# A nanobody against a Bacillus cereus EndoU domain-containing protein

The starting design was a 117-residue nanobody (VHH) modelled against an EndoU domain-containing protein from Bacillus cereus.

Target sequence: MRRNRLIGFELEIKVLQVCEVNPENGVYRAKVKVGDQVKGAPSTFFPNDWSRTEVLKAIEEAYGNARFQAGSSNAYIGVTSNGMKIRMFLTPNRKIILAFPIYKR

Starting nanobody: QVQLQESGGGLVQAGGSLRLSCAASGSTSSLDMYGWYRQAPGKQRELVAVIIGSGTIYADSVKGRFTISRDNAKNTVYLQMDSLRPEDTAVYYCNANNVESDDEDYWGQGTQVTVSS

Predicted complex (target, then binder):
Amino acid sequence: MRRNRLIGFELEIKVLQVCEVNPENGVYRAKVKVGDQVKGAPSTFFPNDWSRTEVLKAIEEAYGNARFQAGSSNAYIGVTSNGMKIRMFLTPNRKIILAFPIYKR
Amino acid sequence: QVQLQESGGGLVQAGGSLRLSCAASGSTSSLDMYGWYRQAPGKQRELVAVIIGSGTIYADSVKGRFTISRDNAKNTVYLQMDSLRPEDTAVYYCNANNVESDDEDYWGQGTQVTVSS
């Protein structure tokens, strides 16, 4: 599992090509392969130079204040202490399905 | 634009099985999370199962009884429902979205599943 994106289940993700990087915070978007399938749109990742611990800490911080995004099927947004917005999808018992930073903020 | 069409609902006795289908049409290449939600009368809609690539996640109430799968060639998502119980009675909705987009979150019209005792 890629250390710069949390997925709450086993999923093989391979970065194929980095598309854009935010120079202020290092958050980037890349074309990916999920299992055997090339995803039709880029995915967003935590900065490549972050450790697994830094990724998990950021997610934990945002999870603590995450709020449901009205109108969505199951999206939640939380914010880290230094202002990074993180979008998450949760199970009914609030386990994380997927968590990643929001690009362009 | 994406349309989702559910089928396969109906009336079944407890312990029985049903297979729901959700055919996706339109511009689907950016969609990455497909799922099934259900809503019983007087209750909030709840997640049943989601699939992303080959990864699957289930609500605790359906684990071991329901299986989500996807046929990429047919652009169709399935929910195999086994060992059905009366509490599974609900309208089941297909959902597909681009997890990073507020504007690419699509719902089907729903299909009724009724489980009699």

Residues are numbered sequentially along each chain, without an antibody numbering scheme. All structures and outcomes were computed, and none was confirmed by experiment.

CDR3 lay across target strand residues Phe89, Leu98 and Phe100, with binder Glu100 forming salt bridges to target Arg5 and Arg29. CDR2 covered target Phe9 and Ile97, while CDR1 Asp32 paired with target Lys39. Each variant was built on the baseline, the best design up to that point.

## 1. Variant in CDR2 and CDR3

In the Gly53Tyr, Ser54Gly and Val99Thr variant, predicted recognition of the target was better, and it became the baseline. In CDR2, Tyr53 rested against target Val34 and Lys39, where glycine had only grazed Val34, so the ring plausibly filled unused space. Gly54 made no steady contact, and Thr99 kept valine's contacts with target Arg87, Phe89, Leu98 and Phe100.

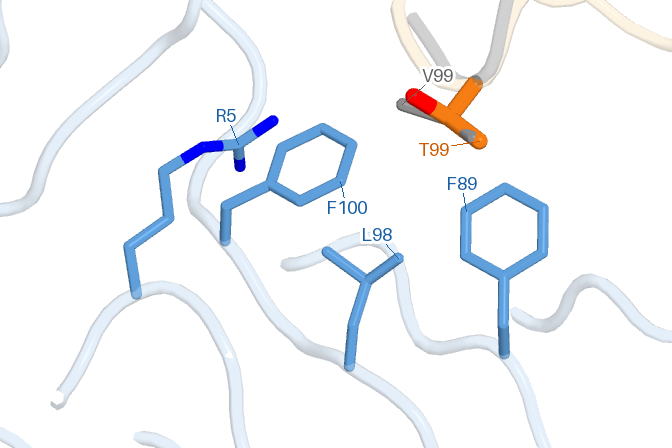
Val99Thr near target Phe89, Leu98 and Phe100, with the old side chain gray, the new one orange and target residues blue. Each close-up shows one of several predicted models, with close polar atoms joined by dashes; the text follows the consensus of the predictions, so the two can differ.

## 2. Variant in CDR1 and CDR3

Ser30Asn, Asn95Leu and Ser101Thr scored far worse than the baseline in the prediction. Binder Asn95 had hydrogen-bonded to target Ser73, which leucine's side chain cannot do, and both serines had been peripheral. The variant could not be placed reliably on the target, leaving the cause unresolved.

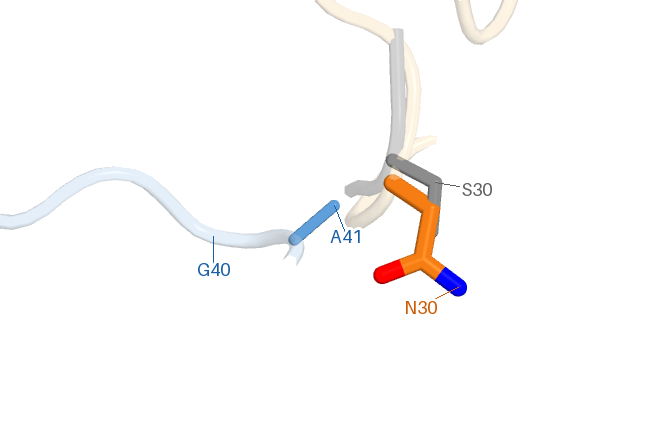
Ser30Asn near target Gly40 and Ala41.

## 3. Variant in CDR1 and CDR2

With Met33Phe and Ile57Val, modelled affinity came out behind the baseline. Binder residue 33 still met target Phe89, and residue 57 still met target Phe9 and Ile97. Only a distant contact, between binder Glu104 and target Gly71, disappeared, so the contacts explained little.

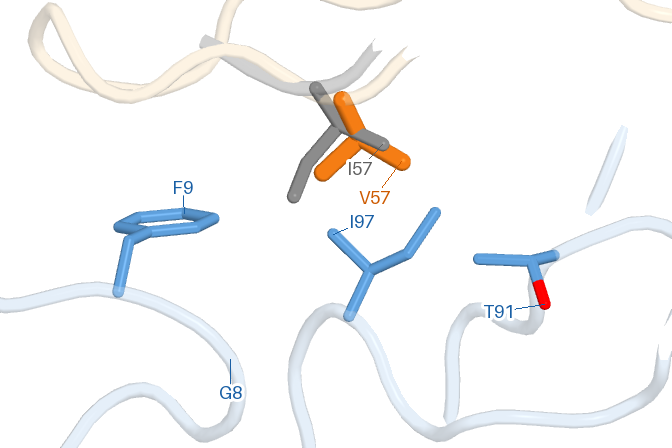
Ile57Val near target Phe9, Thr91 and Ile97.

## 4. Variant in CDR2 and CDR3

For Ile52Thr, Ile57Thr and Ser101Gly, predicted affinity fell. Both CDR2 isoleucines had leaned on target Phe9, and neither threonine did, although Thr57 still reached target Ile97. Smaller, more polar side chains probably covered this hydrophobic patch less well. Binder position 101 stayed marginal.

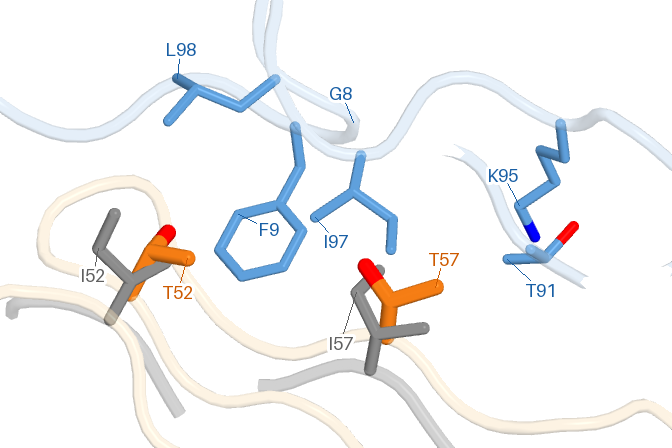
Ile57Thr and Ile52Thr near target Phe9, Ile97 and Leu98.

## 5. Variant in CDR2 and CDR3

In the Gly55Arg and Asp103Lys variant, computed recognition improved, and both mutations were carried forward. Arg55 lay against target Phe9, which glycine had only brushed, perhaps because arginine's long, flat side chain suits an aromatic face. Lys103 had no steady partner, though an effect of its reversed charge could not be excluded.

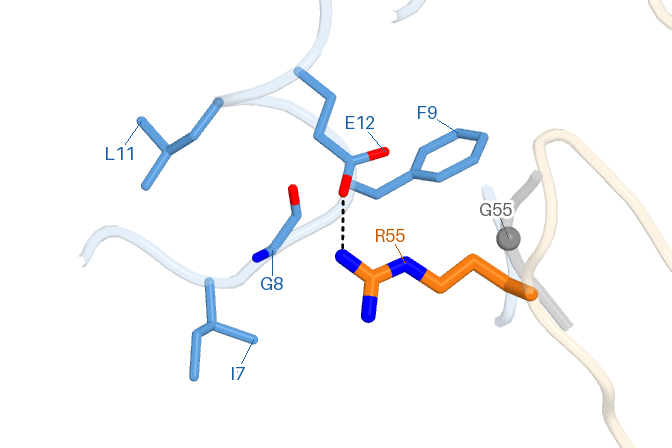
Gly55Arg near target Phe9, Leu11 and Glu12.

## 6. Variant in CDR2 and CDR3

Ile52Val, Ile57Val, Asn97Lys and Asp102Val scored better in the prediction and formed the new baseline. In CDR3, Lys97 kept asparagine's hydrogen bond to target Ser73 and also reached target Phe89, while Val102 made firmer contact with target Gln69. These additions may have outweighed the loss of target Phe9 contact at binder position 52. Val57 stayed on target Ile97.

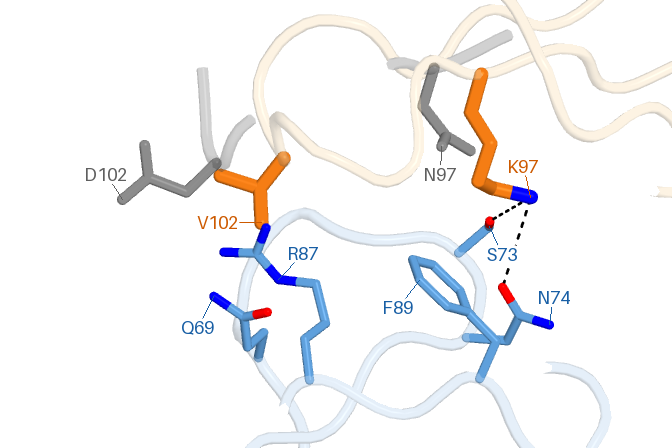
Asn97Lys and Asp102Val near target Gln69, Ser73 and Phe89.

## 7. Variant across all three CDRs

With Ser29Ile, Tyr53Lys, Lys97Leu and Thr99Val, modelled affinity came out far behind. In the baseline, Tyr53 nestled among target Leu11, Ile13, Val34 and Leu98 and hydrogen-bonded to target Glu12 and Lys39. Lysine lost all this and sat near Lys39, probably repelling it. Binder positions 29, 97 and 99 also lost hydrogen bonds, to target Gly40, Ser73 and Arg87 respectively.

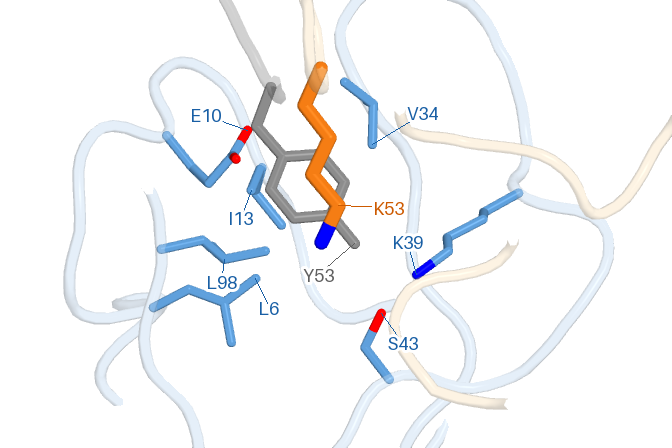
Tyr53Lys near target Ile13, Val34, Lys39 and Leu98.

## 8. Variant in CDR2 and CDR3

For Gly54Ala, Asn95Leu, Thr99Ser and Asp105Tyr, predicted affinity dropped. Ser99, a methyl group short of threonine, lost target Leu98 and the backbone bond to target Arg87. Tyr105 traded hydrogen bonds with target Ser73 for packing against Ser72 and Ser73. These losses apparently outweighed a new backbone bond from Ala54 to target Glu12. Binder position 95 remained peripheral.

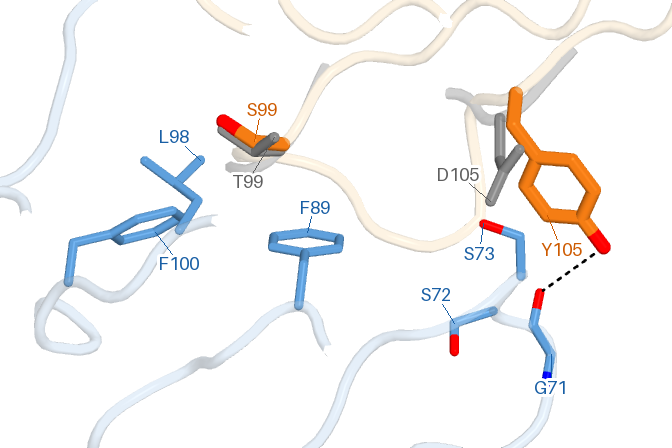
Thr99Ser and Asp105Tyr near target Ser73, Phe89, Leu98 and Phe100.

## 9. Variant in CDR2 and CDR3

In the Tyr53Ala, Arg55Met and Lys97Gln variant, modelled recognition was poorer. Of tyrosine's partners, Ala53 kept only target Val34. Met55 touched target Arg5 and Ile97 but gave up arginine's contacts with target Phe9 and Leu11 and its bonds to the backbone of Ile96 and Ile97. Gln97 moved its hydrogen bond from target Ser73 to Asn74. The weakened CDR2 contacts seemed the likelier cost.

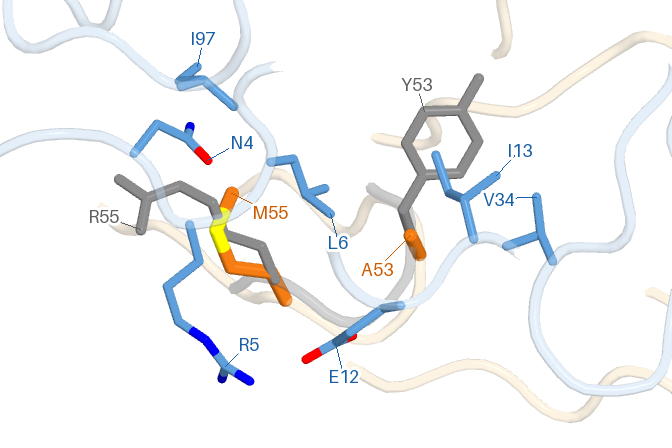
Tyr53Ala and Arg55Met near target Arg5, Ile13, Val34 and Ile97.

## 10. Variant in CDR2 and CDR3

Tyr53Lys with Lys97Arg scored worse than the baseline in the prediction. Arg97 preserved lysine's contacts with target Ser73 and Phe89. Lys53 retained only target Val34 and brought positive charge close to target Arg5 and Lys39, making it the more probable cause.

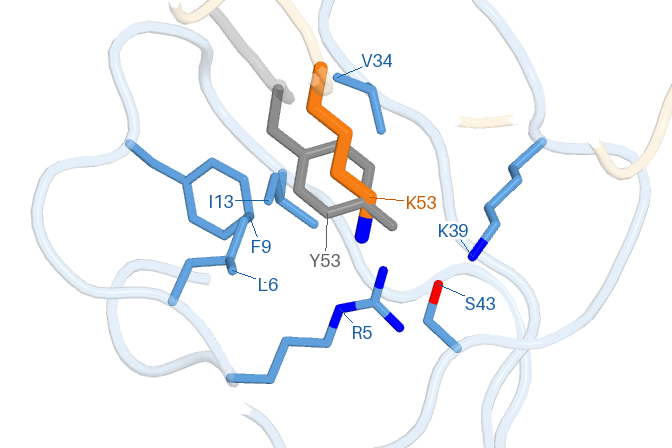
Tyr53Lys near target Arg5, Val34 and Lys39.

## 11. Variant in CDR3

With Thr99Tyr and Asp105Gln, computed affinity came out far behind. Tyr99 still met target Phe89, Leu98 and Phe100 but lost the backbone bond to Arg87. Binder Met33 and Tyr53 both lost target Leu98, suggesting that the ring crowded the site. Gln105 kept none of aspartate's hydrogen bonds to target Ser73.

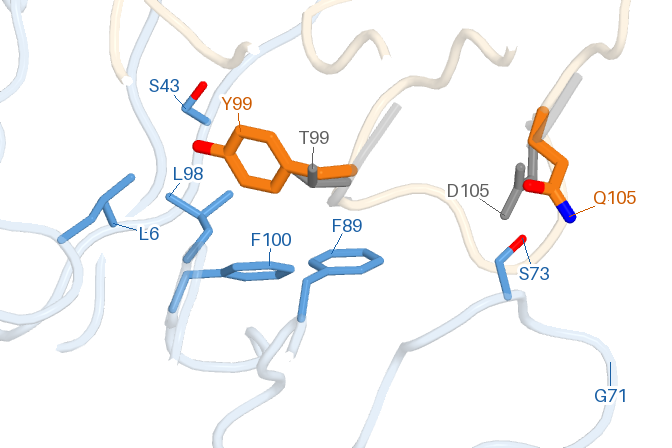
Thr99Tyr and Asp105Gln near target Ser73, Phe89, Leu98 and Phe100.

## 12. Variant in CDR1 and CDR3

For Ser30Met and Glu100Gln, predicted affinity declined. Gln100 kept one hydrogen bond to target Thr44 and contact with target Phe100, but lost the salt bridge to target Arg29 and its other contacts. Because glutamine is close to glutamate in shape, the charge probably mattered. Met30 added contact with target Gly40.

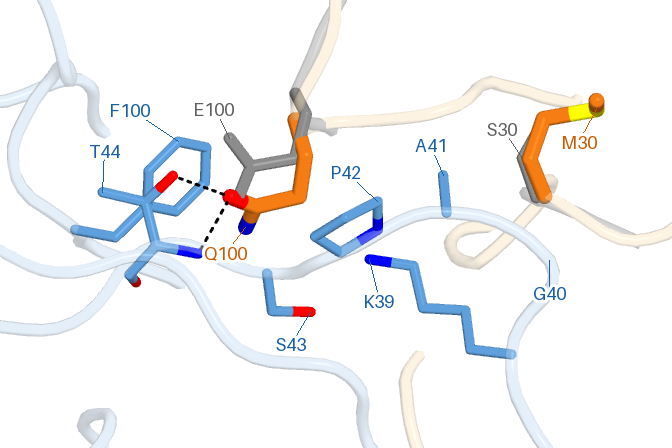
Glu100Gln and Ser30Met near target Gly40, Ser43, Thr44 and Phe100.

## 13. Variant across all three CDRs

In the Ser30Leu, Val57Asp, Glu100Leu and Val102Phe variant, modelled recognition was far poorer. The pose shifted, and salt bridges were lost between binder position 100 and target Arg29 and between binder Asp32 and target Lys39. Asp57 left hydrophobic target Ile97 to bond with Thr91 and Asn93. New contacts from Leu30 to target Lys39 and from Phe102 to target Arg87 and Ile102 apparently could not compensate.

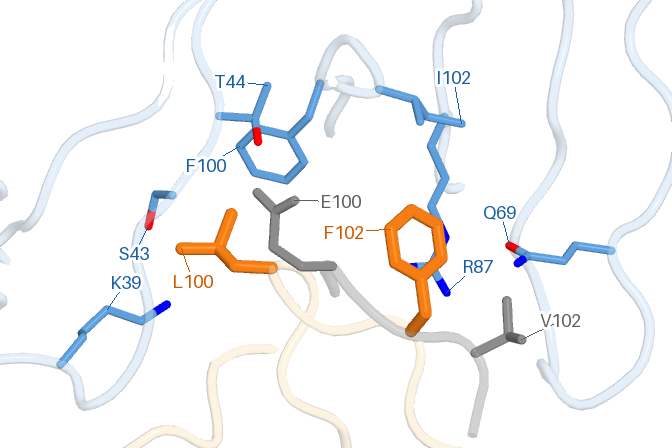
Glu100Leu and Val102Phe near target Lys39, Arg87, Phe100 and Ile102.

## 14. Variant in CDR1 and CDR2

Met33Val with Val50Phe scored far worse in the prediction. Methionine had reached target Phe89 and Leu98, whereas the shorter valine held no steady contact. Phe50 stayed on target Ile97, but its bulk may have disturbed CDR2, since binder Tyr53 lost target Leu98 and Arg55 lost its bond to target Ile96.

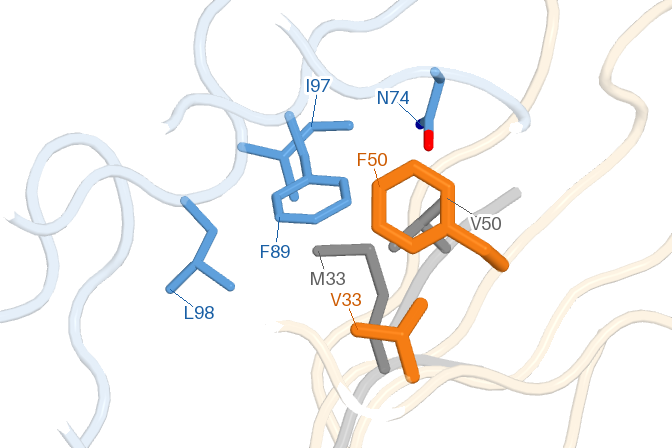
Val50Phe and Met33Val near target Phe89, Ile97 and Leu98.

## 15. Variant across all three CDRs

With Ser29Arg, Val50Ile, Glu100Arg and Asp105Tyr, modelled affinity came out far behind. Arg100 lost glutamate's salt bridge and hydrogen bonds and sat near target Lys39, a likely repulsion. Lys39 also lost its pairing with binder Asp32. Binder positions 29 and 105 gave up their bonds to target Gly40 and Ser73 respectively, while Ile50 stayed on target Ile97.

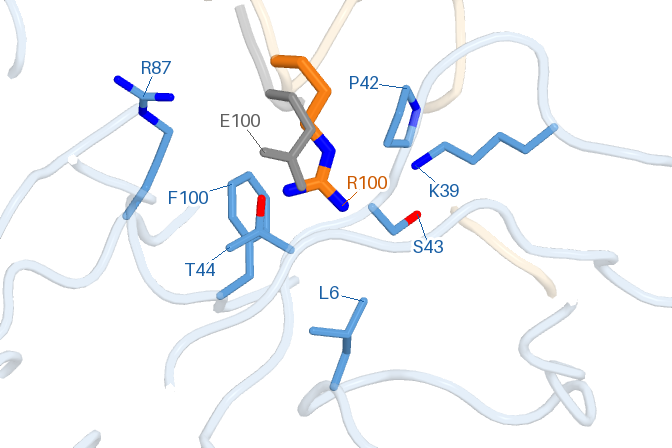
Glu100Arg near target Lys39, Thr44, Arg87 and Phe100.

## 16. Variant in CDR1 and CDR3

For Ser30Ile, Thr99Ala and Ser101Val, predicted affinity fell. Like serine before it, Ala99 lost target Leu98 and the backbone bond to Arg87, suggesting that it underfilled the site. Ile30 gained contact with target Gly40 and Ala41, and Val101 had no steady partner.

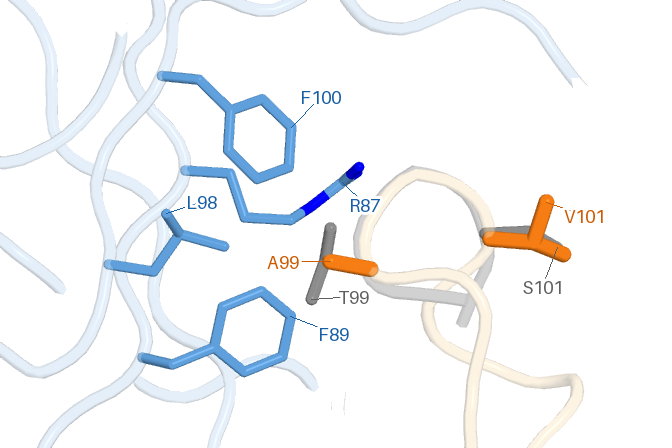
Thr99Ala and Ser101Val near target Arg87, Phe89, Leu98 and Phe100.

## 17. Variant in CDR3

In the Asn98Ser, Glu100Arg and Val102Leu variant, computed recognition was far poorer. Arg100 bonded to the backbone of target Pro42 but faced positively charged target Arg29 and Lys39. Repulsion in place of a salt bridge probably outweighed Leu102's wider contacts, which included target Arg87 and Phe89. Ser98 lost asparagine's faint contact with target Lys39.

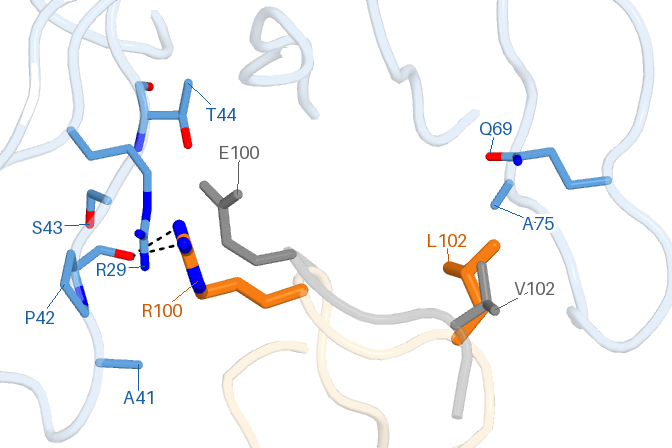
Glu100Arg and Val102Leu near target Arg29, Pro42, Thr44 and Gln69.

## The final design and what the target favors

Variant 6 was the best overall, combining the mutations of variants 1, 5 and 6. Its interface was modelled with confidence, and it was predicted to bind far better than the starting design.

Final nanobody: QVQLQESGGGLVQAGGSLRLSCAASGSTSSLDMYGWYRQAPGKQRELVAVIVYGRTVYADSVKGRFTISRDNAKNTVYLQMDSLRPEDTAVYYCNAKNTESVKEDYWGQGTQVTVSS

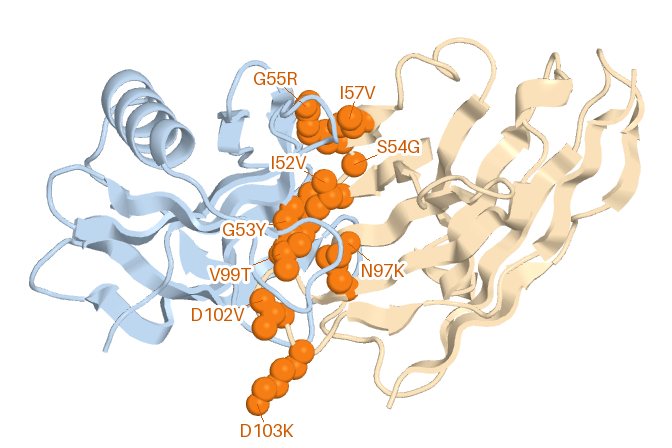
The final complex, with the target pale blue, the binder pale orange and side chains that differ from the start as orange spheres.

Mutations were always tested in groups, so preferences at single positions remain inferences. The predictions favored covering the target's hydrophobic strands with well-fitted side chains. In the binder, that meant an aromatic Tyr53 among target Leu11, Ile13, Val34 and Leu98, a long Arg55 over Phe9, and a flexible Met33 on Phe89 and Leu98. They also favored modest hydrophobic residues at binder positions 50 and 57 against target Ile97, and a small branched residue such as Thr99 beside target Phe100.

Around this core, the predictions favored binder Glu100 paired with target Arg29, binder Asp32 with target Lys39, and hydrogen bonds from binder Lys97 and Asp105 to target Ser73. They disfavored positive charge at binder positions 53 and 100, removing the acids at 100 or 105, polar residues at 57, and side chains much larger or smaller than threonine at 99.